# Antibody swaps against a CooT family nickel-binding protein

The target is an archaeal CooT family nickel-binding protein.

Target sequence: MNDWDNMCESTVFLEKDGESVEFMKDVAKILIEGDRLTIIGILGEEKTINGRIATADLMNHKITVVEE

Starting antibody Fv, each chain numbered sequentially: VH: EVQLVESGAEVKKPGASVKVSCKASGYIFTILYIHWVRQAPGQRLEWMGWILPFNGDTKYSQKFQDRVTITRDTSASTAYMELSSLRSEDTAIYYCARQAKIYLSPSPDFYNIILDYWGQGTLVTVSS VL: QSALTQPASVSGSPGQSITISCTGTSSDVKNLDYVSWFQQHPGKAPKLMLYDVSKRPSGVSSRFSGSKSGNTASLTISGLQAEDEADYYCSSLASGMTYVFGGGTKLTVL

Predicted complex (target, then binder):
């Protein structure tokens, strides 16, 4: 069984000035359109940032994005 | 800039195998599904399968599942499609394409198709 | 034949509107809420024009719009231009986490 498929949903962090700040918990999916990211939670909540995915640690359910 | 660059054209005889590569750049390779789609001359697009590079999971079209193998090399950011037991009707352009949506949990809309970047296509010719 | 049925060809004059249909069978196509449309010029890879029925990726002209009604999705191109002459494919989810493309529609601009 793959841990990232399990009970815990991924958390997206925003990297700003060398620090990671929680941006959104319980993320179900991320839509990428050029430099725009639409981050969608498991309950359908949606946040948009202008940026890119900097790192993805799927084993630890952590994705880091940077704003542009 | 996002790019998918495929390997060069191939000429094969019936019964042989072909392995097409698809090198990705400009994004994190492991987190987005790569799909393989072929198009025979004058024919429609035909979906062959996908791979999630993170863990190597694959799903194949029922038509191709006995002959196709999709793999990846994460250190080279490259996906591969191998088709065995080639026949003349396998002559086609083979495309790789990335899925623009990361699925981090199962959901009813997990499988929507958003293939935003495509490779240039690899012509495979199978002739006697 | 195809689980998604498209007309083989459509045609229109510059400046007019045309609509391309994509109809699913009940046995093979699941959930036309996630239909995508692709444009393909000769010798080129397909280009995504619409996803999720009606959403346009960045850089796609607002002349391209999409809708669905019942088990039929539609691509509408308004203000038809010569460069719109191409093949158009719809795609949709199929059972078992698989995908299917329609048979394609050749658009001719007269």
């Amino acid at each position: 069984m793959n841990d990232w498929d399990n009970m815990c949903e991924s958390t997206v962090f925003l990297e700003k000035d060398g620090e990671s700040v929680e941006f959104m918990k319980d993320v179900a999916k991320i839509l990428i359109e050029g430099d725009r990211l639409t981050i969608i939670g498991i309950l359908g909540e949606e946040k948009t940032i202008n940026g890119r995915i900097a790192t993805a640690d799927l084993m630890n359910h952590k994705i880091t994005v940077v704003e542009e | 800039e996002v790019q998918l660059v495929e390997s060069g054209a191939e000429v094969k005889k019936p019964g042989a195998s072909v392995k097409v590569s698809c090198k990705a750049s400009g994004y994190i390779f492991t987190i987005l599904y790569i799909h393989w789609v072929r198009q025979a001359p004058g024919q429609r697009l035909e979906w062959m399968g996908w791979i999630l590079p993170f863990n190597g999971d694959t799903k194949y079209s029922q038509k191709f599942q006995d002959r196709v193998t999709i793999t990846r090399d994460t250190s080279a950011s490259t996906a591969y499609m191998e088709l065995s037991s080639l026949r003349s009707e396998d002559t086609a352009i083979y495309y790789c394409a990335r899925q623009a949506k990361i699925y981090l949990s199962p959901s009813p809309d997990f499988y929507n198709i958003i293939l935003d970047y495509w490779g240039q296509g690899t012509l495979v010719t199978v002739s006697s | 034949q195809s689980a998604l049925t498209q007309p083989a060809s459509v045609s229109g004059s510059p400046g007019q509107s045309i609509t391309i249909s994509c109809t699913g069978t009940s046995s093979d196509v699941k959930n036309l809420d996630y239909v995508s449309w692709f444009q393909q010029h000769p010798g080129k890879a397909p280009k995504l024009m619409l996803y999720d029925v009606s959403k346009r990726p960045s850089g796609v002209s607002s002349r391209f719009s999409g809708s669905k009604s019942g088990n039929t999705a539609s691509l509408t191109i308004s203000g038809l231009q010569a460069e719109d002459e191409a093949d158009y494919y719809c795609s949709s989810l199929a059972s078992g986490m698989t995908y299917v493309f329609g048979g394609g529609t050749k658009l001719t601009v007269l």

All structures and binding effects here are computed predictions, not experimental measurements.

## Heavy CDR-H3 and CDR-H2

Q: Heavy I102, in CDR-H3, packs against target I30 and shares a backbone hydrogen bond with it. What does I102D do?

A: Predicted affinity falls sharply, and the model cannot place the antibody reliably. Aspartate probably pays heavily for bringing a charge against a hydrophobic strand residue.

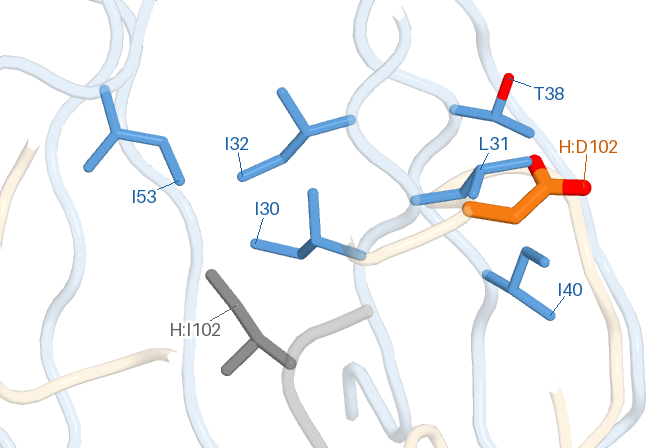
Heavy I102D overlaid on the baseline pose near target I30 and I32, with the old side chain gray, the new one orange and target residues blue. In every panel, a dashed line is a polar contact in that particular model; some don't hold up in repeat predictions, and the text doesn't count them.

Q: Heavy F54, in CDR-H2, rests against target W4, L58 and M59. How does F54V fare?

A: It is expected to be a weaker binder, with an uncertain pose. Valine is likely too small to cover the ring's hydrophobic patch.

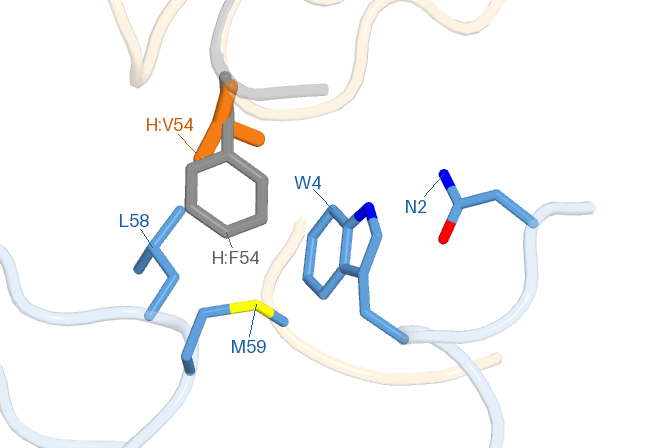
Heavy F54V beside target W4, L58 and M59.

Q: Back at heavy I102, against target I30, what about I102M?

A: Predicted affinity rises, making this the baseline. Methionine keeps both the packing and the backbone bond, while heavy I31 loses target A56 and L58. These contacts do not explain the gain, though a flexible, unbranched chain may fit more comfortably.

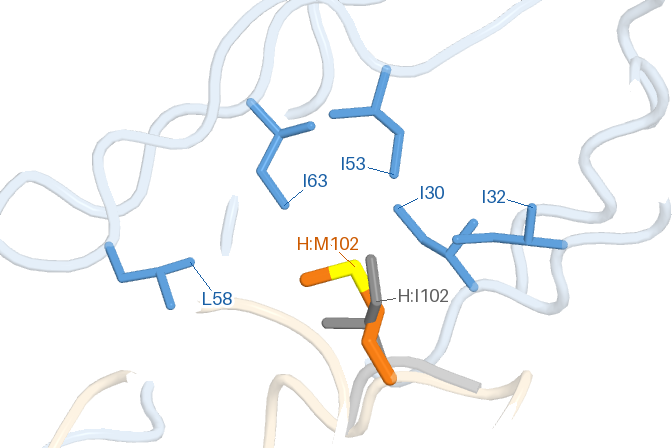
Heavy I102M near target I30, I32 and I63.

Q: Heavy L104, in CDR-H3, packs against target S10, V27, A28, I30 and I63, and pairs its backbone with A28. What follows from L104D?

A: The swap is expected to reduce affinity greatly, and no trustworthy pose emerges. Aspartate resembles leucine in shape, so its charge is the likely problem in this mostly nonpolar pocket.

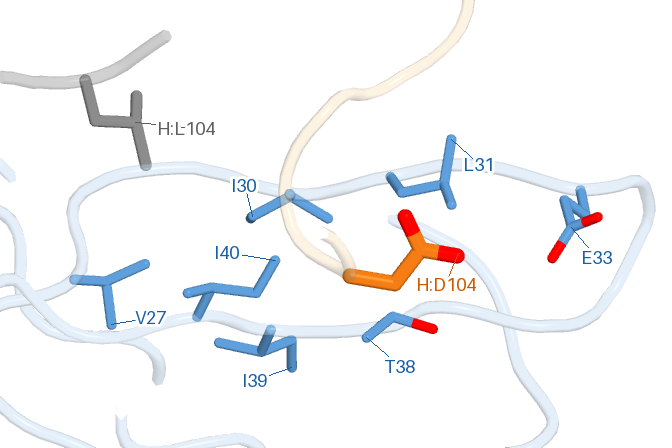
Heavy L104D overlaid on the baseline pose near target V27 and I30.

Q: Heavy K101, in CDR-H3, touches target L31 and the similarly charged K29. Light M97, in CDR-L3, has no lasting target contact. What does heavy K101N + light M97F do?

A: The pair is expected to enhance affinity, and both swaps enter the baseline. N101 keeps L31, heavy F110 gains target A28 and I42, and heavy Y103 loses K29. Light F97 makes no steady contact. Relief of charge repulsion is plausible, but neither swap is tested alone.

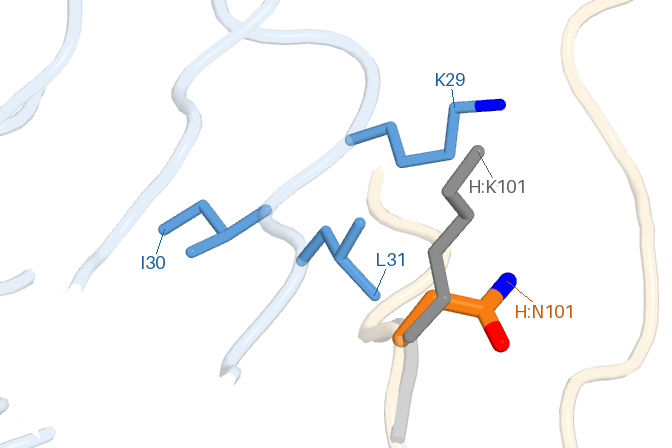
Heavy K101N beside target K29, I30 and L31.

## Heavy CDR-H1 and its neighbouring loops

Q: Heavy L32, in CDR-H1, leans on target I32, while heavy L104 fills the pocket by V27, I30 and I63. How does L32A + L104F fare?

A: This is expected to be a much weaker binder, with no dependable placement. Alanine may give up useful packing, or phenylalanine may crowd the pocket. The baseline stands.

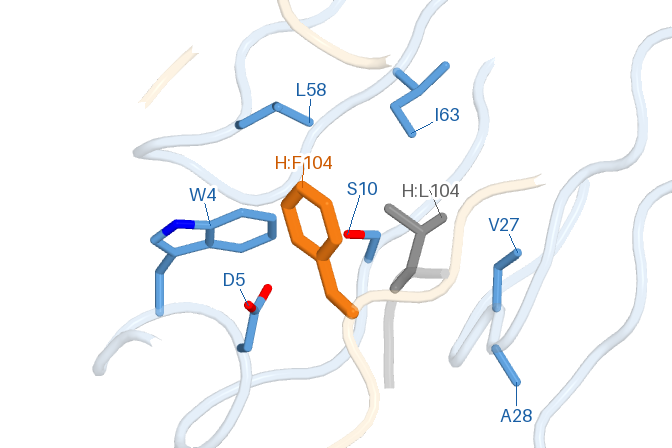
Heavy L104F overlaid on the baseline pose near target V27, A28 and I63.

Q: Heavy Y33, in CDR-H1, has no steady contact with the target. What happens with Y33W?

A: Predicted affinity barely moves, so tyrosine stays. Tryptophan reaches target W4 and heavy I114 gains L31, but heavy L104 loses S10 and heavy S105 loses its backbone bond to A28. Gains and losses may cancel.

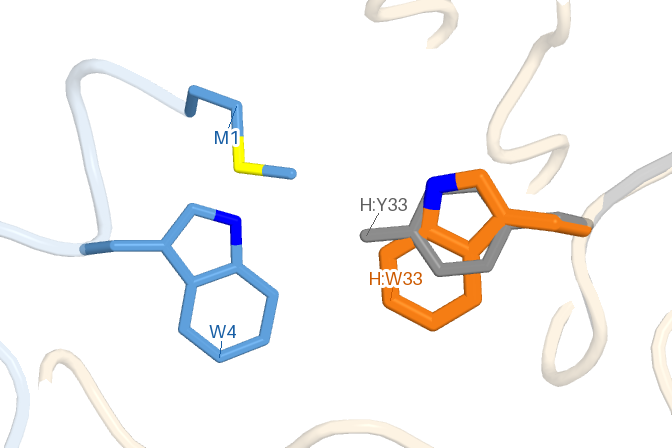
Heavy Y33W near target M1 and W4.

Q: In the baseline, heavy M102 bonds to the backbone of target I30 and packs against I30 and I63. What does M102E do?

A: Predicted affinity drops steeply, and the pose becomes unreliable. Glutamate has nearly methionine's reach, so burying an acid again looks like the cost.

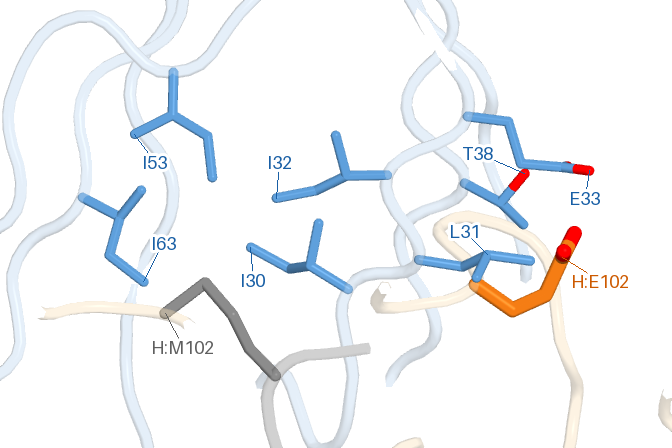
Heavy M102E overlaid on the baseline pose near target I30 and I63.

Q: Heavy N55, in CDR-H2, only grazes target W4, and heavy M102 lies against I30 and I63. What about N55L + M102Y?

A: Together they are expected to reduce affinity severely, leaving no convincing pose. Tyrosine may be too bulky and rigid here, although N55L could also disturb its loop.

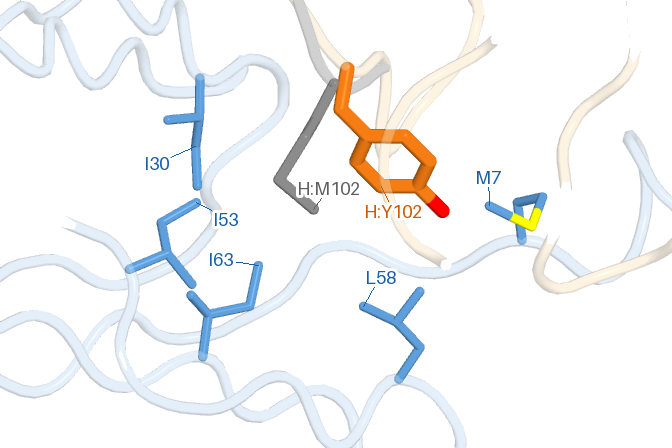
Heavy M102Y among target I30, I53, L58 and I63.

Q: Heavy I31, in CDR-H1, touches target I53. With heavy M102 still against I30 and I63, how does I31W + M102L fare?

A: A much weaker binder is expected. W31 touches I53 and A56, and heavy N112 gains a hydrogen bond to K29. However, L102 retains only its backbone bond, heavy I28 loses I53, and heavy N101 loses L31. Lost packing is the likely cause, and either swap could be responsible.

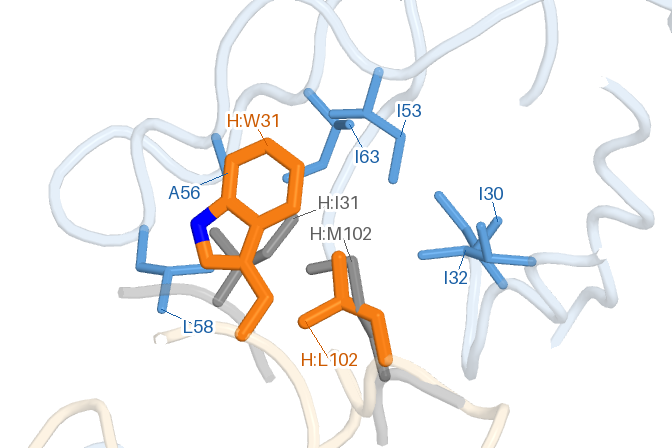
Heavy M102L and I31W near target I30, I53, A56 and I63.

Q: Heavy R98, at the base of CDR-H3, just brushes target I32. What does R98K do?

A: Predicted affinity is essentially unchanged, and arginine stays. Lysine makes no lasting contact but preserves the charge, suggesting that the faint touch matters little.

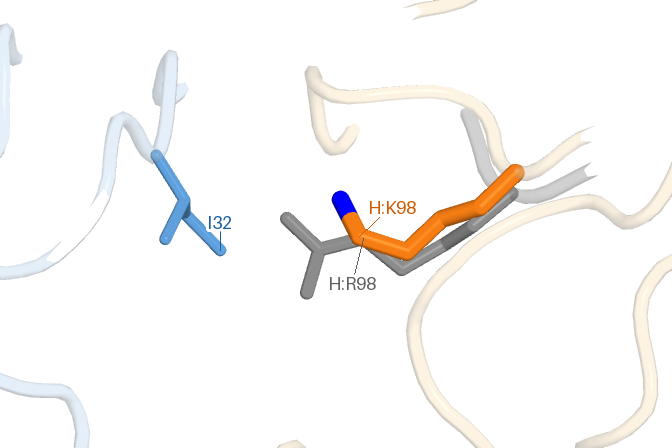
Heavy R98K near target I32.

Q: Heavy Y33 still lacks a steady target contact. What follows from Y33E?

A: This swap is expected to enhance affinity and joins the baseline. E33 has no steady contact either, but heavy N101 gains a hydrogen bond to the backbone of target L31, heavy Y103 regains K29, and heavy I114 meets L31. The effect seems indirect, perhaps letting CDR-H3 settle more closely.

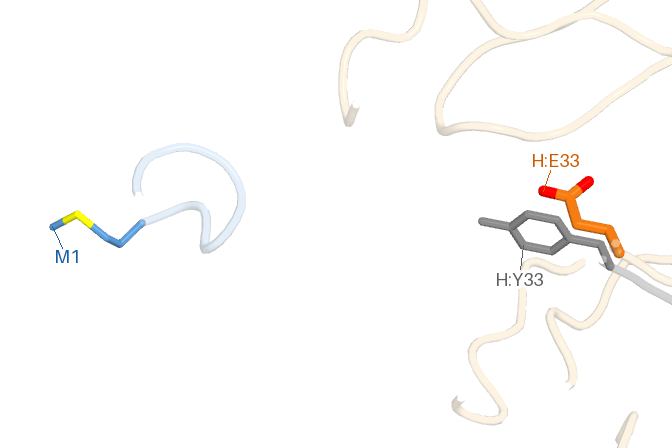
Heavy Y33E near target M1.

## Around the tip of CDR-H3

Q: Heavy L104 contacts target S10, V27, A28, I30 and I63, while light Y34, in CDR-L1, skims K29. How does heavy L104V + light Y34V fare?

A: Predicted affinity falls. V104 keeps S10, V27 and A28, including the backbone bond, but misses I30 and I63. Light V34 has no lasting contact. An underfilled pocket is plausible, though the light swap may contribute.

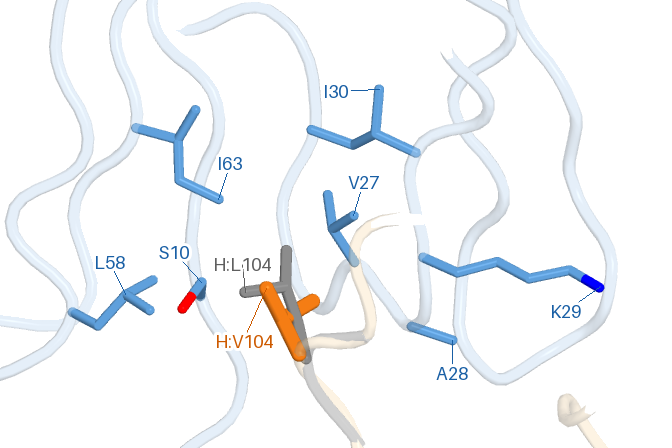
Heavy L104V near target V27, A28, I30 and I63.

Q: In CDR-H3, heavy Y103 lies against target K29, and heavy D116 hardly touches I32. What does Y103I + D116E do?

A: Predicted affinity holds about level, so neither swap is kept. I103 still packs against K29, suggesting that a ring is optional, and E116 makes no steady contact. Heavy N112 gains a hydrogen bond to K29, perhaps offsetting heavy F110's lost packing there and heavy N101's lost bond to L31.

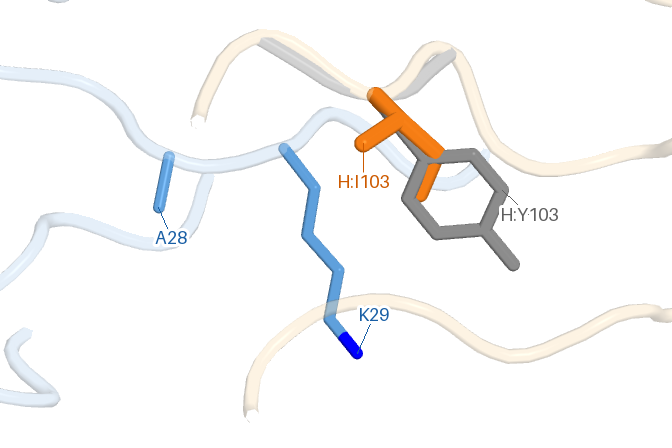
Heavy Y103I beside target A28 and K29.

Q: Heavy I31 rests on target I53, and heavy L104 occupies its pocket by V27, I30 and I63. What about I31V + L104W?

A: Predicted affinity falls a long way. W104 keeps leucine's contacts, adds target M7 and K29, and hydrogen-bonds to S10, while V31 merely grazes A56 and L58. Heavy N101 and S105 lose their bonds to the target backbone, and heavy M102 loses I63. Tryptophan may wedge the loop out of position, but I31V could share the blame.

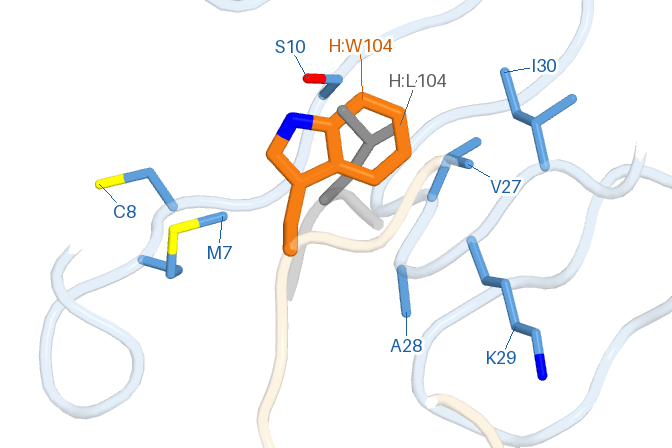
Heavy L104W near target M7, S10, V27 and I30.

## What this target wants

The best design carries heavy Y33E + K101N + I102M and light M97F. It is expected to be a far stronger binder than the starting antibody, and its interface is modelled with confidence.

Final sequence: VH: EVQLVESGAEVKKPGASVKVSCKASGYIFTILEIHWVRQAPGQRLEWMGWILPFNGDTKYSQKFQDRVTITRDTSASTAYMELSSLRSEDTAIYYCARQANMYLSPSPDFYNIILDYWGQGTLVTVSS VL: QSALTQPASVSGSPGQSITISCTGTSSDVKNLDYVSWFQQHPGKAPKLMLYDVSKRPSGVSSRFSGSKSGNTASLTISGLQAEDEADYYCSSLASGFTYVFGGGTKLTVL

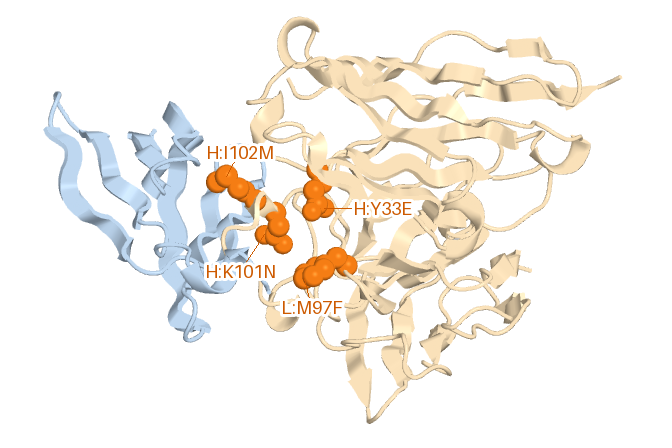
The final complex, with the target pale blue, the antibody pale orange and changed side chains as orange spheres.

The predictions favor a CDR-H3 running along the target strand, with heavy A100, M102, L104 and S105 pairing their backbones with target I32, I30 and A28. Heavy 102 and 104 do best with medium-sized hydrophobic side chains, methionine and leucine respectively.

They also favor a large hydrophobic residue at heavy 54, against target L58 and M59. Glutamate at heavy 33 seems to help indirectly. A neutral residue at heavy 101, near target K29, looks suitable, though that evidence comes from a paired swap.

Avoid acids at heavy 102 and 104, and avoid shrinking heavy F54. Paired swaps also argue for caution with aromatic rings at 102 or 104 and with valine at 104. Extra contacts alone do not raise predicted affinity, and may come at the expense of the backbone pairing.